Substitutions in a minibinder against 5-oxoprolinase subunit PxpA

The starting design is a 66-residue helical minibinder whose second and third helices lie across a patch of loops on its target, 5-oxoprolinase subunit PxpA. All structures and outcomes here come from prediction and may not match real binding.

Target sequence: MAAIDINCDMGESFGNWQMGNDEAVMPYITSANIAGGYHAGDPHIMRETVELAAEHDVGIGVHPGLPDKMGFGRRKIDASPEEVRDYVVYQLGALTAFARRHGATVQHVKPHGAMYSMLSESPEHARAVMEGMLEVDDDLIYLATDMNIYEVAQDVDGLRAVFEGYVDLDYRADRSLIVEQTLEDRDPELVADRFVSIATEGVVEAANGEEISIPADSICIHGDNPNAVAVLEAIHDRVEKHEIDLVSLPEIV

Starting design: GEFMTFEEFERRLRKKMGISPDDNSEKLRDFFDFLRLRFDYNADDPEFKEFLFDLAQKLYRTNFGR

A model of the two together, with the target as the first chain:
């Protein structure tokens, strides 16, 4: 029985402008990466998103960003390791307060945008964030998007980390993602077949036709794509057929 | 970069999403005002402007029933 998590970025709306359809996506996922209000969302959106996740028994995690809402957290902002640590701790603390209202705990951290890039490029910043999250709650799981960050996590005593894969973007043979495809409506059936390949065999066909190893514990779906529900429905049909156990991150680590 | 002015950005987005040049609904005007603020705030960042164009497509599809 293959066990795997499905994660999705949530709570990323911009005031009156809805990003994706969190309500329609939530029933299909096992972990929600909820924006902390710095790059997207706000305290009210955060509360609503936590409530929605709790109602569907979806694992709750923070998706922390740099304090740059006007740039959606994608502009590089100069910050010391201690400063970025505190950005994460602040957003994590805010999310924890809302989760406690529903008898839930925060399970994981998945950094957003330029914060993610900063941690990927700087082990010092990555370690600061990882140590900071453990000071808040030593059961927290780091959801690592690439191997550089995953390797740093292996050196942080007491930290649990999982490795993330993608099915709605193509991989290059060197295991990098073709991120320009985030605008494309991918064929749900092809995405679902790729999900099965990663979940059951830990492999995927790269864009050049080579089979590459993606030993993912969690698979990210871009819920802000208008066809995300169709993709998730196709994935769930495959889960029914292929003895795949959809579980949240604490059950995998 | 590719977007020298917000007027060109808006024209290109309307064309890309099939939005009539004559559509001036209040909701659409508010949407372009939202985009203009971010475009102008990041005016010296061509990469951000391309990201904003991509983001605008997703937001349009979600918020205008596409």
């Amino acid at each position: 029985m293959a066990a795997i998590d499905i994660n999705c970025d949530m709570g990323e709306s911009f005031g009156n402008w809805q990003m994706g359809n969190d309500e329609a996506v939530m029933p299909y996922i096992t972990s929600a990466n909820i924006a902390g209000g710095y790059h997207a969302g706000d305290p009210h959106i955060m509360r609503e998103t936590v409530e929605l996740a709790a109602e569907h028994d979806v694992g709750i995690g923070v998706h922390p960003g740099l304090p740059d809402k006007m740039g959606f957290g994608r502009r590089k902002i100069d910050a010391s390791p201690e400063e970025v640590r505190d950005y994460v701790v602040y957003q994590l603390g805010a999310l924890t307060a809302f989760a406690r209202r529903h008898g839930a705990t925060v399970q994981h951290v998945k950094p957003h945008g330029a914060m993610y890039s900063m941690l990927s490029e700087s082990p010092e910043h990555a370690r600061a964030v990882m140590e900071g999250m453990l000071e808040v709650d030593d059961d927290l799981i780091y959801l690592a998007t690439d191997m550089n960050i995953y390797e740093v996590a292996q050196d942080v005593d007491g930290l649990r980390a999982v490795f993330e894969g993608y099915v709605d973007l193509d991989y290059r043979a060197d295991r990098s993602l073709i991120v320009e495809q985030t605008l494309e409506d991918r064929d749900p059936e092809l995405v679902a077949d790729r999900f099965v390949s990663i979940a059951t065999e830990g492999v995927v066909e790269a864009a050049n036709g080579e089979e590459i190893s993606i030993p993912a514990d969690s698979i990210c779906i871009h819920g802000d794509n208008p066809n995300a529900v169709a993709v998730l429905e196709a994935i769930h049909d495959r889960v029914e057929k292929h003895e795949i156990d959809l579980v949240s991150l604490p059950e995998i680590v | 970069g590719e977007f020298m002015t917000f007027e060109e950005f808006e024209r290109r987005l309307r064309k890309k999403m099939g939005i009539s040049p004559d559509d001036n609904s209040e909701k659409l005007r508010d949407f372009f005002d939202f985009l203009r603020l971010r475009f102008d705030y990041n005016a010296d960042d061509p990469e951000f402007k391309e990201f904003l164009f991509d983001l605008a497509q997703k937001l349009y599809r979600t918020n205008f029933g596409r």

Binder helix 2 runs from the target's W17 and F14 to its M70 and R75. Helix 3 passes the target's G71, F72 and R74, then its M19 and D224, and ends beside its Q18 and W17. Each mutant is compared with the parent sequence, the best design up to that point. Substitutions are always in the binder.

1. Binder L37 grazes target M70, L55 rests on target M19, and T62 on target Q18. What follows from L to E at position 37, L to I at 55 and T to F at 62? Result: The mutant comes out about level in the prediction, and the parent stays. E37 packs against target M70, I55 adds target F72, and F62 adds target G20 and D224. The extra contact brings no net gain.

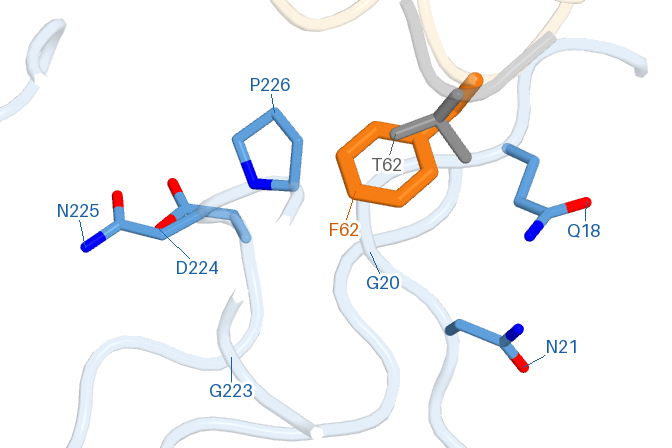
T to F at position 62 near target Q18, G20 and D224, with the old side chain gray, the new one orange and target residues blue. These views use one predicted model apiece and draw its polar contacts as dashes; some don't hold up in repeat predictions, and the text doesn't count them.

2. Binder R38 lies against target M70, while N42 hydrogen-bonds to that residue's backbone and to target R75. What do R to A at position 38 and N to D at 42 do? Result: The pair is computed to be unfavorable and is dropped. Both new residues only brush the target, and binder Y41 shifts from target M70 to R75. Alanine probably lacks the reach, and aspartate cannot donate asparagine's hydrogen bond to a backbone carbonyl.

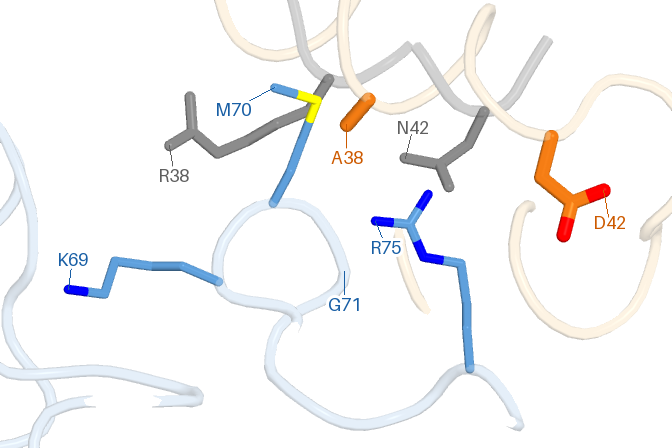
R to A at position 38 and N to D at 42, with target M70 and R75.

3. Binder R38 contacts target M70, and F48 sits on target G71. How does a mutant with R to F at position 38 and F to E at 48 fare? Result: It comes out ahead in the prediction and becomes the parent sequence. F38 touches target F14 as well as M70, and E48 forms a salt bridge with target R74. Binder Y41 gains a hydrogen bond to target D68 and packs on D68 and G71. Any of these could contribute.

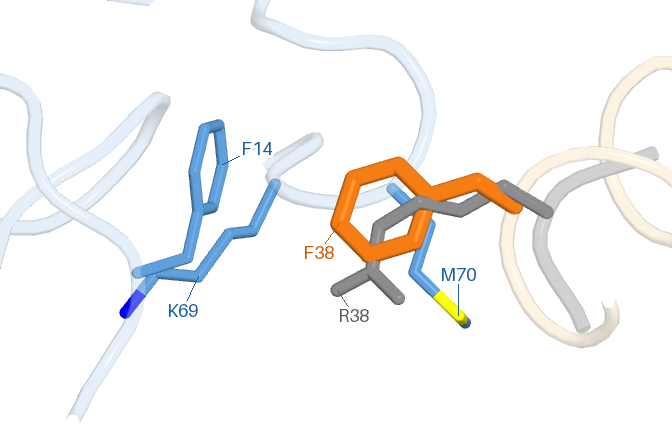
R to F at position 38, with target F14, K69 and M70.

4. Binder D44 and E48 form salt bridges with target R75 and R74 respectively, and F64 leans on target W17. What happens with D to P at position 44, E to D at 48 and F to L at 64? Result: The mutant falls far behind, with no reliable placement on the target, and is discarded. Removing one acid, shortening another and losing an aromatic ring may weaken both ends of the interface together.

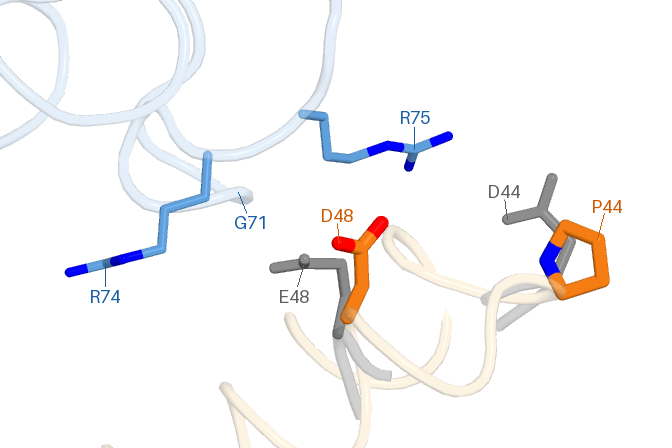
D to P at position 44 and E to D at 48, with target R74 and R75.

5. Binder K15 has no stable target contact, E48 pairs with target R74, and L55 touches target M19. What is the effect of K to E at position 15, E to F at 48 and L to M at 55? Result: The prediction is essentially unchanged, so the parent stands. F48 returns to target G71, binder Y41 loses its packing on target D68 and G71, and M55 adds target F14. Either the salt bridge is dispensable or another substitution offsets its loss.

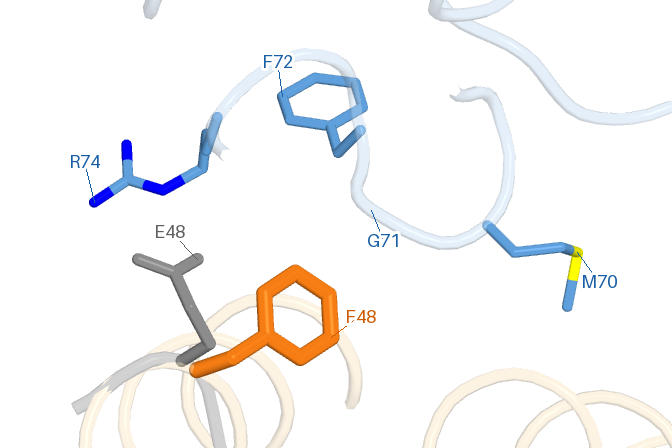
E to F at position 48, with target G71, F72 and R74.

6. Binder L37 skims target M70, N42 hydrogen-bonds to its backbone, and L55 meets target M19. What comes of L to Y at position 37, N to S at 42 and L to M at 55? Result: The set is computed to be strongly unfavorable, yields no dependable pose and is rejected. Since mutant 5 tolerates M55, suspicion falls on the bulky tyrosine or the shorter serine.

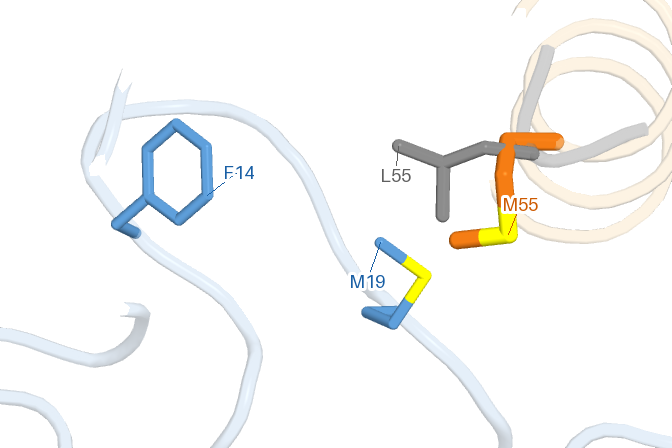
L to M at position 55, with target F14 and M19.

7. Binder L37 is at the edge of target M70. Binder Y41 packs on target D68, M70, G71 and R75, hydrogen-bonding to D68 and, through its backbone, to R75. How do L to I at position 37 and Y to R at 41 compare with the parent? Result: They come out far behind, with no trustworthy pose, and are not kept. Arginine gives up a well-seated ring and may put positive charge too near target R75.

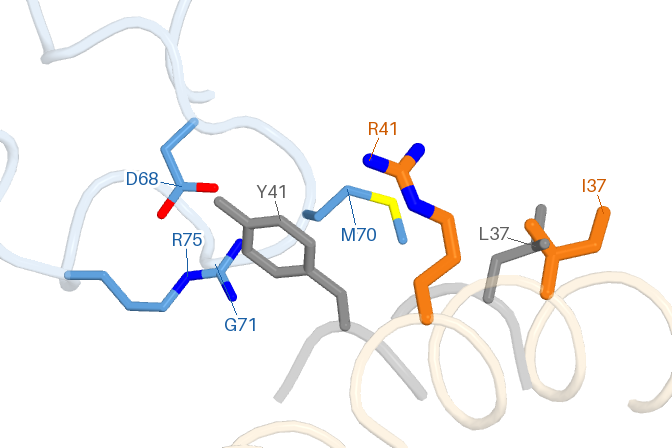
Y to R at position 41 and L to I at 37, with target D68, M70, G71 and R75.

8. Binder Y41 has those same contacts, while R61 has no consistent partner in this parent. What about Y to L at position 41 with R to E at 61? Result: This pair is computed to be very unfavorable, its placement is uncertain, and the parent stays. Losing tyrosine's ring and hydroxyl is the likelier cause, though the charge reversal may matter too.

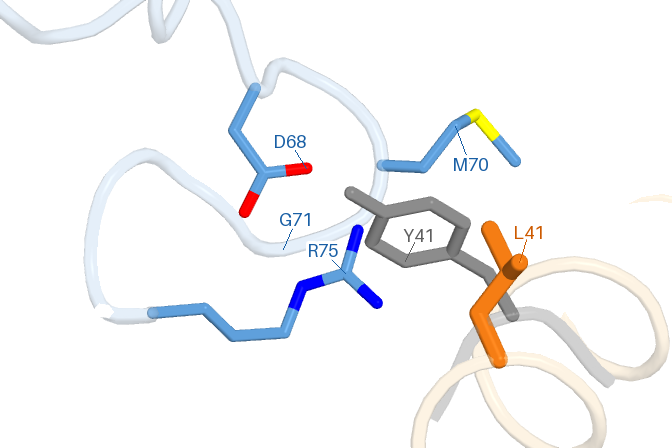
Y to L at position 41, with target D68, M70, G71 and R75.

9. Binder D40 makes no lasting target contact, L55 touches target M19, and L59 touches target W17 and M19. What do D to E at position 40 and L to M at both 55 and 59 bring? Result: The combination is computed to be favorable and becomes the parent sequence. E40 stays off the target, M55 adds target F14, and M59 keeps its partners. Binder T62 gains a hydrogen bond to the backbone of target G20. Flexible methionines may fit this hydrophobic patch better, although no substitution is isolated.

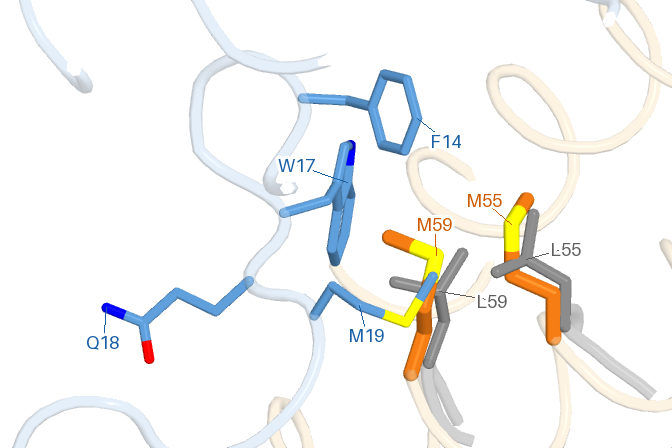
L to M at positions 55 and 59, with target F14, W17 and M19.

10. Binder S20 and N24 lie in a loop without steady target contact. Do S to D at position 20 and N to Q at 24 matter? Result: The prediction hardly moves, and the parent is retained. Neither new residue engages the target, which probably explains the tie.

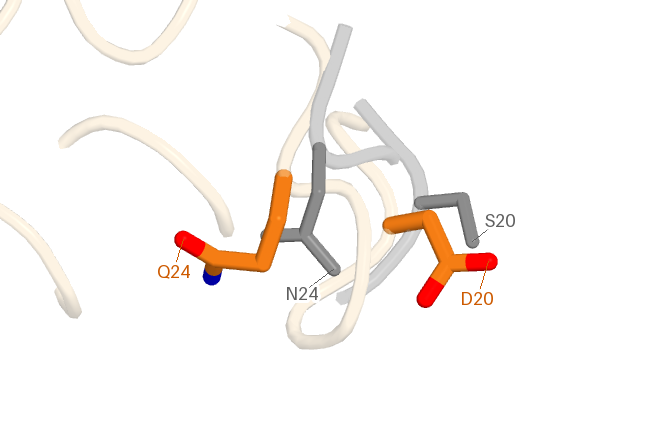
S to D at position 20 and N to Q at 24, with no target residue close enough to draw.

11. Binder K15 in helix 1 and E26 in helix 2 have no regular target partners. What follows from K to E at position 15 and E to P at 26? Result: Mutant and parent come out about even, so neither substitution is adopted. Both positions stay clear of the target. Proline may be tolerated because it falls near the start of the helix.

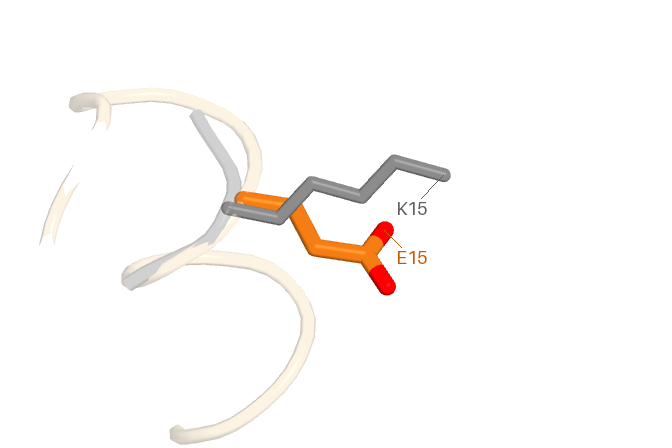
K to E at position 15, with no target residue near enough to show.

12. Binder F34 packs on target F14 and W17, and F51 on target F72 and R74. Binder N63 touches target W17 and Q18 and hydrogen-bonds to the Q18 backbone. How do F to S at position 34, F to Y at 51 and N to L at 63 fare? Result: The mutant lands far behind in the prediction, without a credible pose, and is dropped. Serine removes a large hydrophobic surface, leucine cannot make the side-chain hydrogen bond, and tyrosine adds a hydroxyl to accommodate. Any could be responsible.

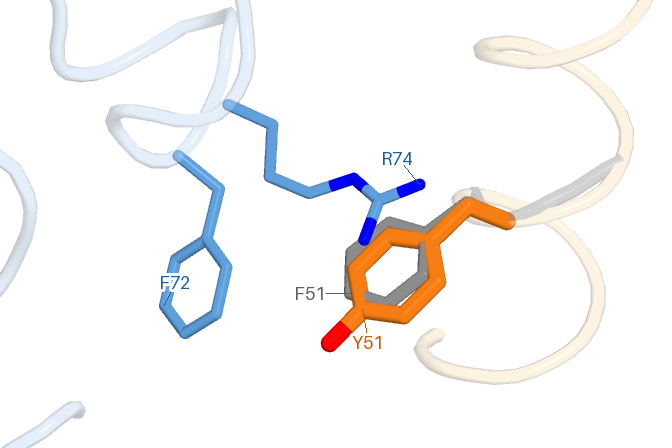
F to Y at position 51, laid onto the parent's pose, with target F72 and R74.

13. Binder D30 and F31 flank target W17, and D44 pairs with target R75. What happens with D to W at position 30, F to I at 31 and D to Q at 44? Result: The computed effect is severely unfavorable, with no reliable pose, and the parent stands. The substitutions probably reshape the cradle for target W17 while removing the charge that pairs with target R75.

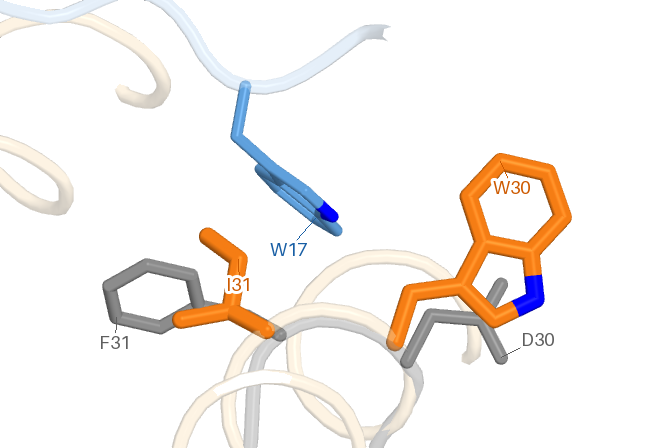
D to W at position 30 and F to I at 31, laid onto the parent's pose, with target W17.

14. Binder E2 has no steady target contact, L37 grazes target M70, and F38 touches target F14 and M70. What is the outcome of E to R at position 2, L to Q at 37 and F to R at 38? Result: The mutant comes out ahead in the prediction and is the new parent sequence. R2 stays off the target, Q37 still grazes target M70, and R38 keeps M70 but not F14. Hydrogen bonds disappear between binder Y41 and target R75, binder N42 and target M70, and binder T62 and target G20. The contacts do not explain the gain.

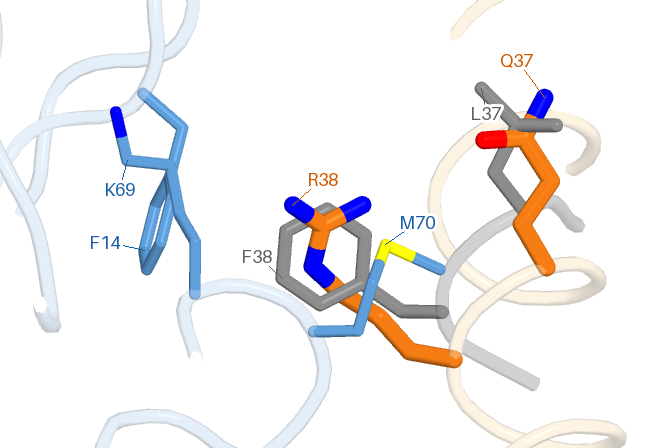
F to R at position 38 and L to Q at 37, with target F14, K69 and M70.

15. Binder Y41 hydrogen-bonds to target D68 and packs on D68, M70, G71 and R75. Binder M59 touches target W17 and M19, and F64 touches W17. What do Y to M at position 41, M to I at 59 and F to V at 64 do? Result: They leave the mutant far behind, with its placement unresolved, and are rejected. Losing aromatic rings at opposite ends of the interface is a plausible cause.

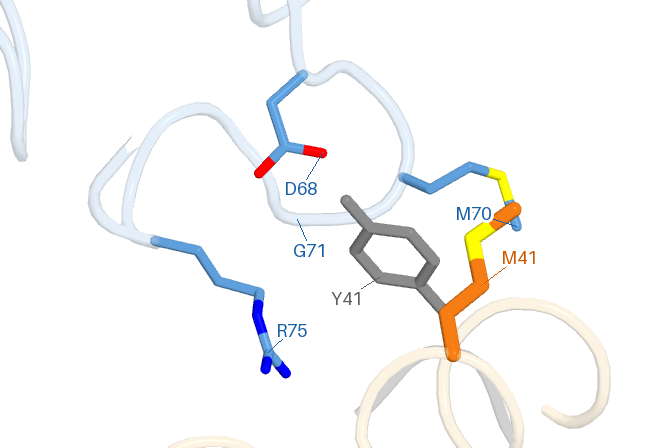
Y to M at position 41, laid onto the parent's pose, with target D68, M70, G71 and R75.

16. Binder Y41 and M59 sit as just described, and E48 pairs with target R74. How do Y to F at position 41, E to L at 48 and M to V at 59 compare? Result: The mutant is computed to be unfavorable and is not kept. F41 retains target M70 and R75 but loses D68 and G71. L48 packs on target R74 and R75 without a salt bridge, and V59 keeps its partners. Binder N42 and D44 lose their polar links to target R75. New contacts with target F72 and the M70 backbone apparently fail to make up for these losses.

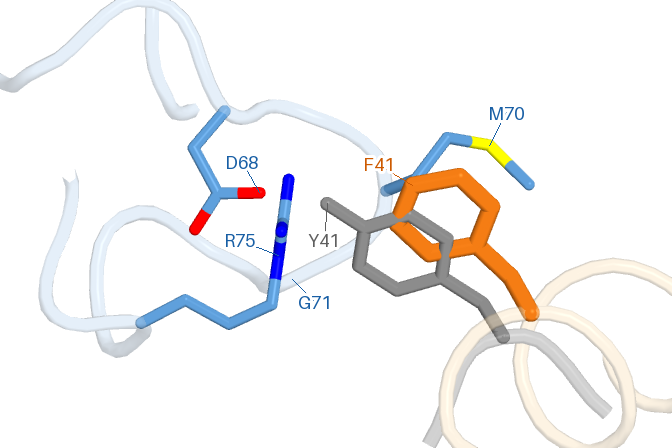
Y to F at position 41, with target D68, M70, G71 and R75.

17. Binder K27, F31 and F34 surround target W17, with F34 also on target F14. What comes of K to I at position 27, F to Y at 31 and F to L at 34? Result: This mutant comes out behind in the prediction, and the parent stays. Y31 and L34 keep their partners, but I27 scarcely reaches target W17, and binder R61 leaves target P226. Looser packing around the tryptophan may be the cost.

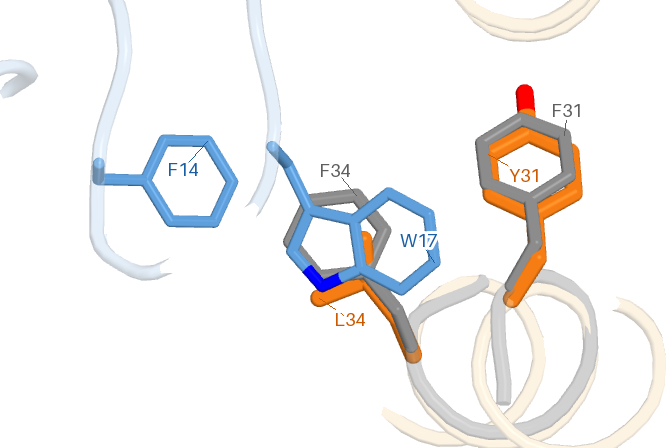
F to Y at position 31 and F to L at 34, with target F14 and W17.

18. Binder D30 and F31 touch target W17. Binder K58 packs on target L183 and D224, forms a salt bridge with D224 and hydrogen-bonds to target N225. What is the effect of D to H at position 30, F to Y at 31 and K to Q at 58? Result: The set is computed to be unfavorable and is dropped. H30 only brushes target W17, Y31 stays on it, and Q58 packs on target M19 and D224 without either polar bond. Binder R61 again leaves target P226. The lost charge pair is a likely contributor, though Y31 is shared with mutant 17.

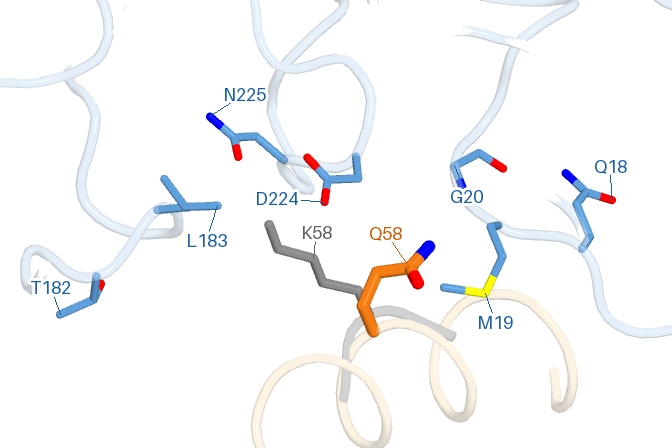
K to Q at position 58, with target M19, L183, D224 and N225.

The best design overall is mutant 14, which comes out far ahead of the start in the prediction. It differs by E to R at position 2, L to Q at 37, D to E at 40, F to E at 48, and L to M at 55 and 59.

Final design: GRFMTFEEFERRLRKKMGISPDDNSEKLRDFFDFLRQRFEYNADDPEEKEFLFDMAQKMYRTNFGR

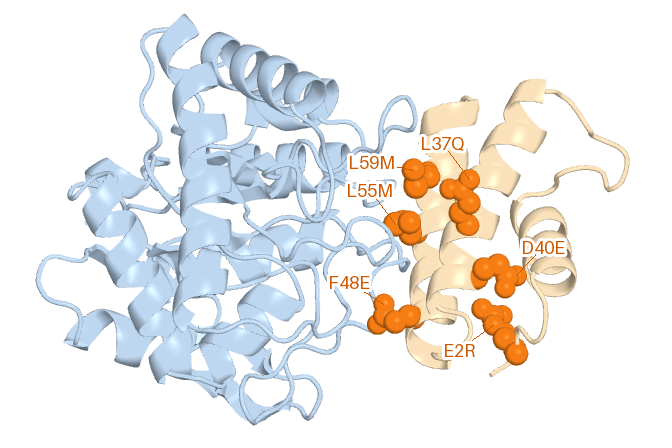
The whole final complex, with the target pale blue, the binder pale orange and side chains that differ from the start as orange spheres.

The predictions favor a binder that encloses target W17, using F31, F34 and F64 with K27, D30 and N63 alongside. They favor flexible hydrophobic residues at binder positions 55 and 59 over target M19, and phenylalanine at 51 against target F72. At position 41 they favor tyrosine, whose ring covers target M70 and G71 and whose hydroxyl can reach target D68. Every mutant replacing it falls behind, though each carries other substitutions.

Around this core, the favored design matches the target's charges: binder D44 and N42 meet target R75, and binder K58 meets target D224. Binder E48 pairs with target R74, although a mutant with phenylalanine there holds level. Position 38 accepts arginine or phenylalanine against target M70, and the tested substitutions at 15, 20, 24 and 26 make little difference. The predictions weigh against shrinking the interface aromatics, removing the charge at 44 or 58, or replacing N42, and they do not consistently reward extra contacts.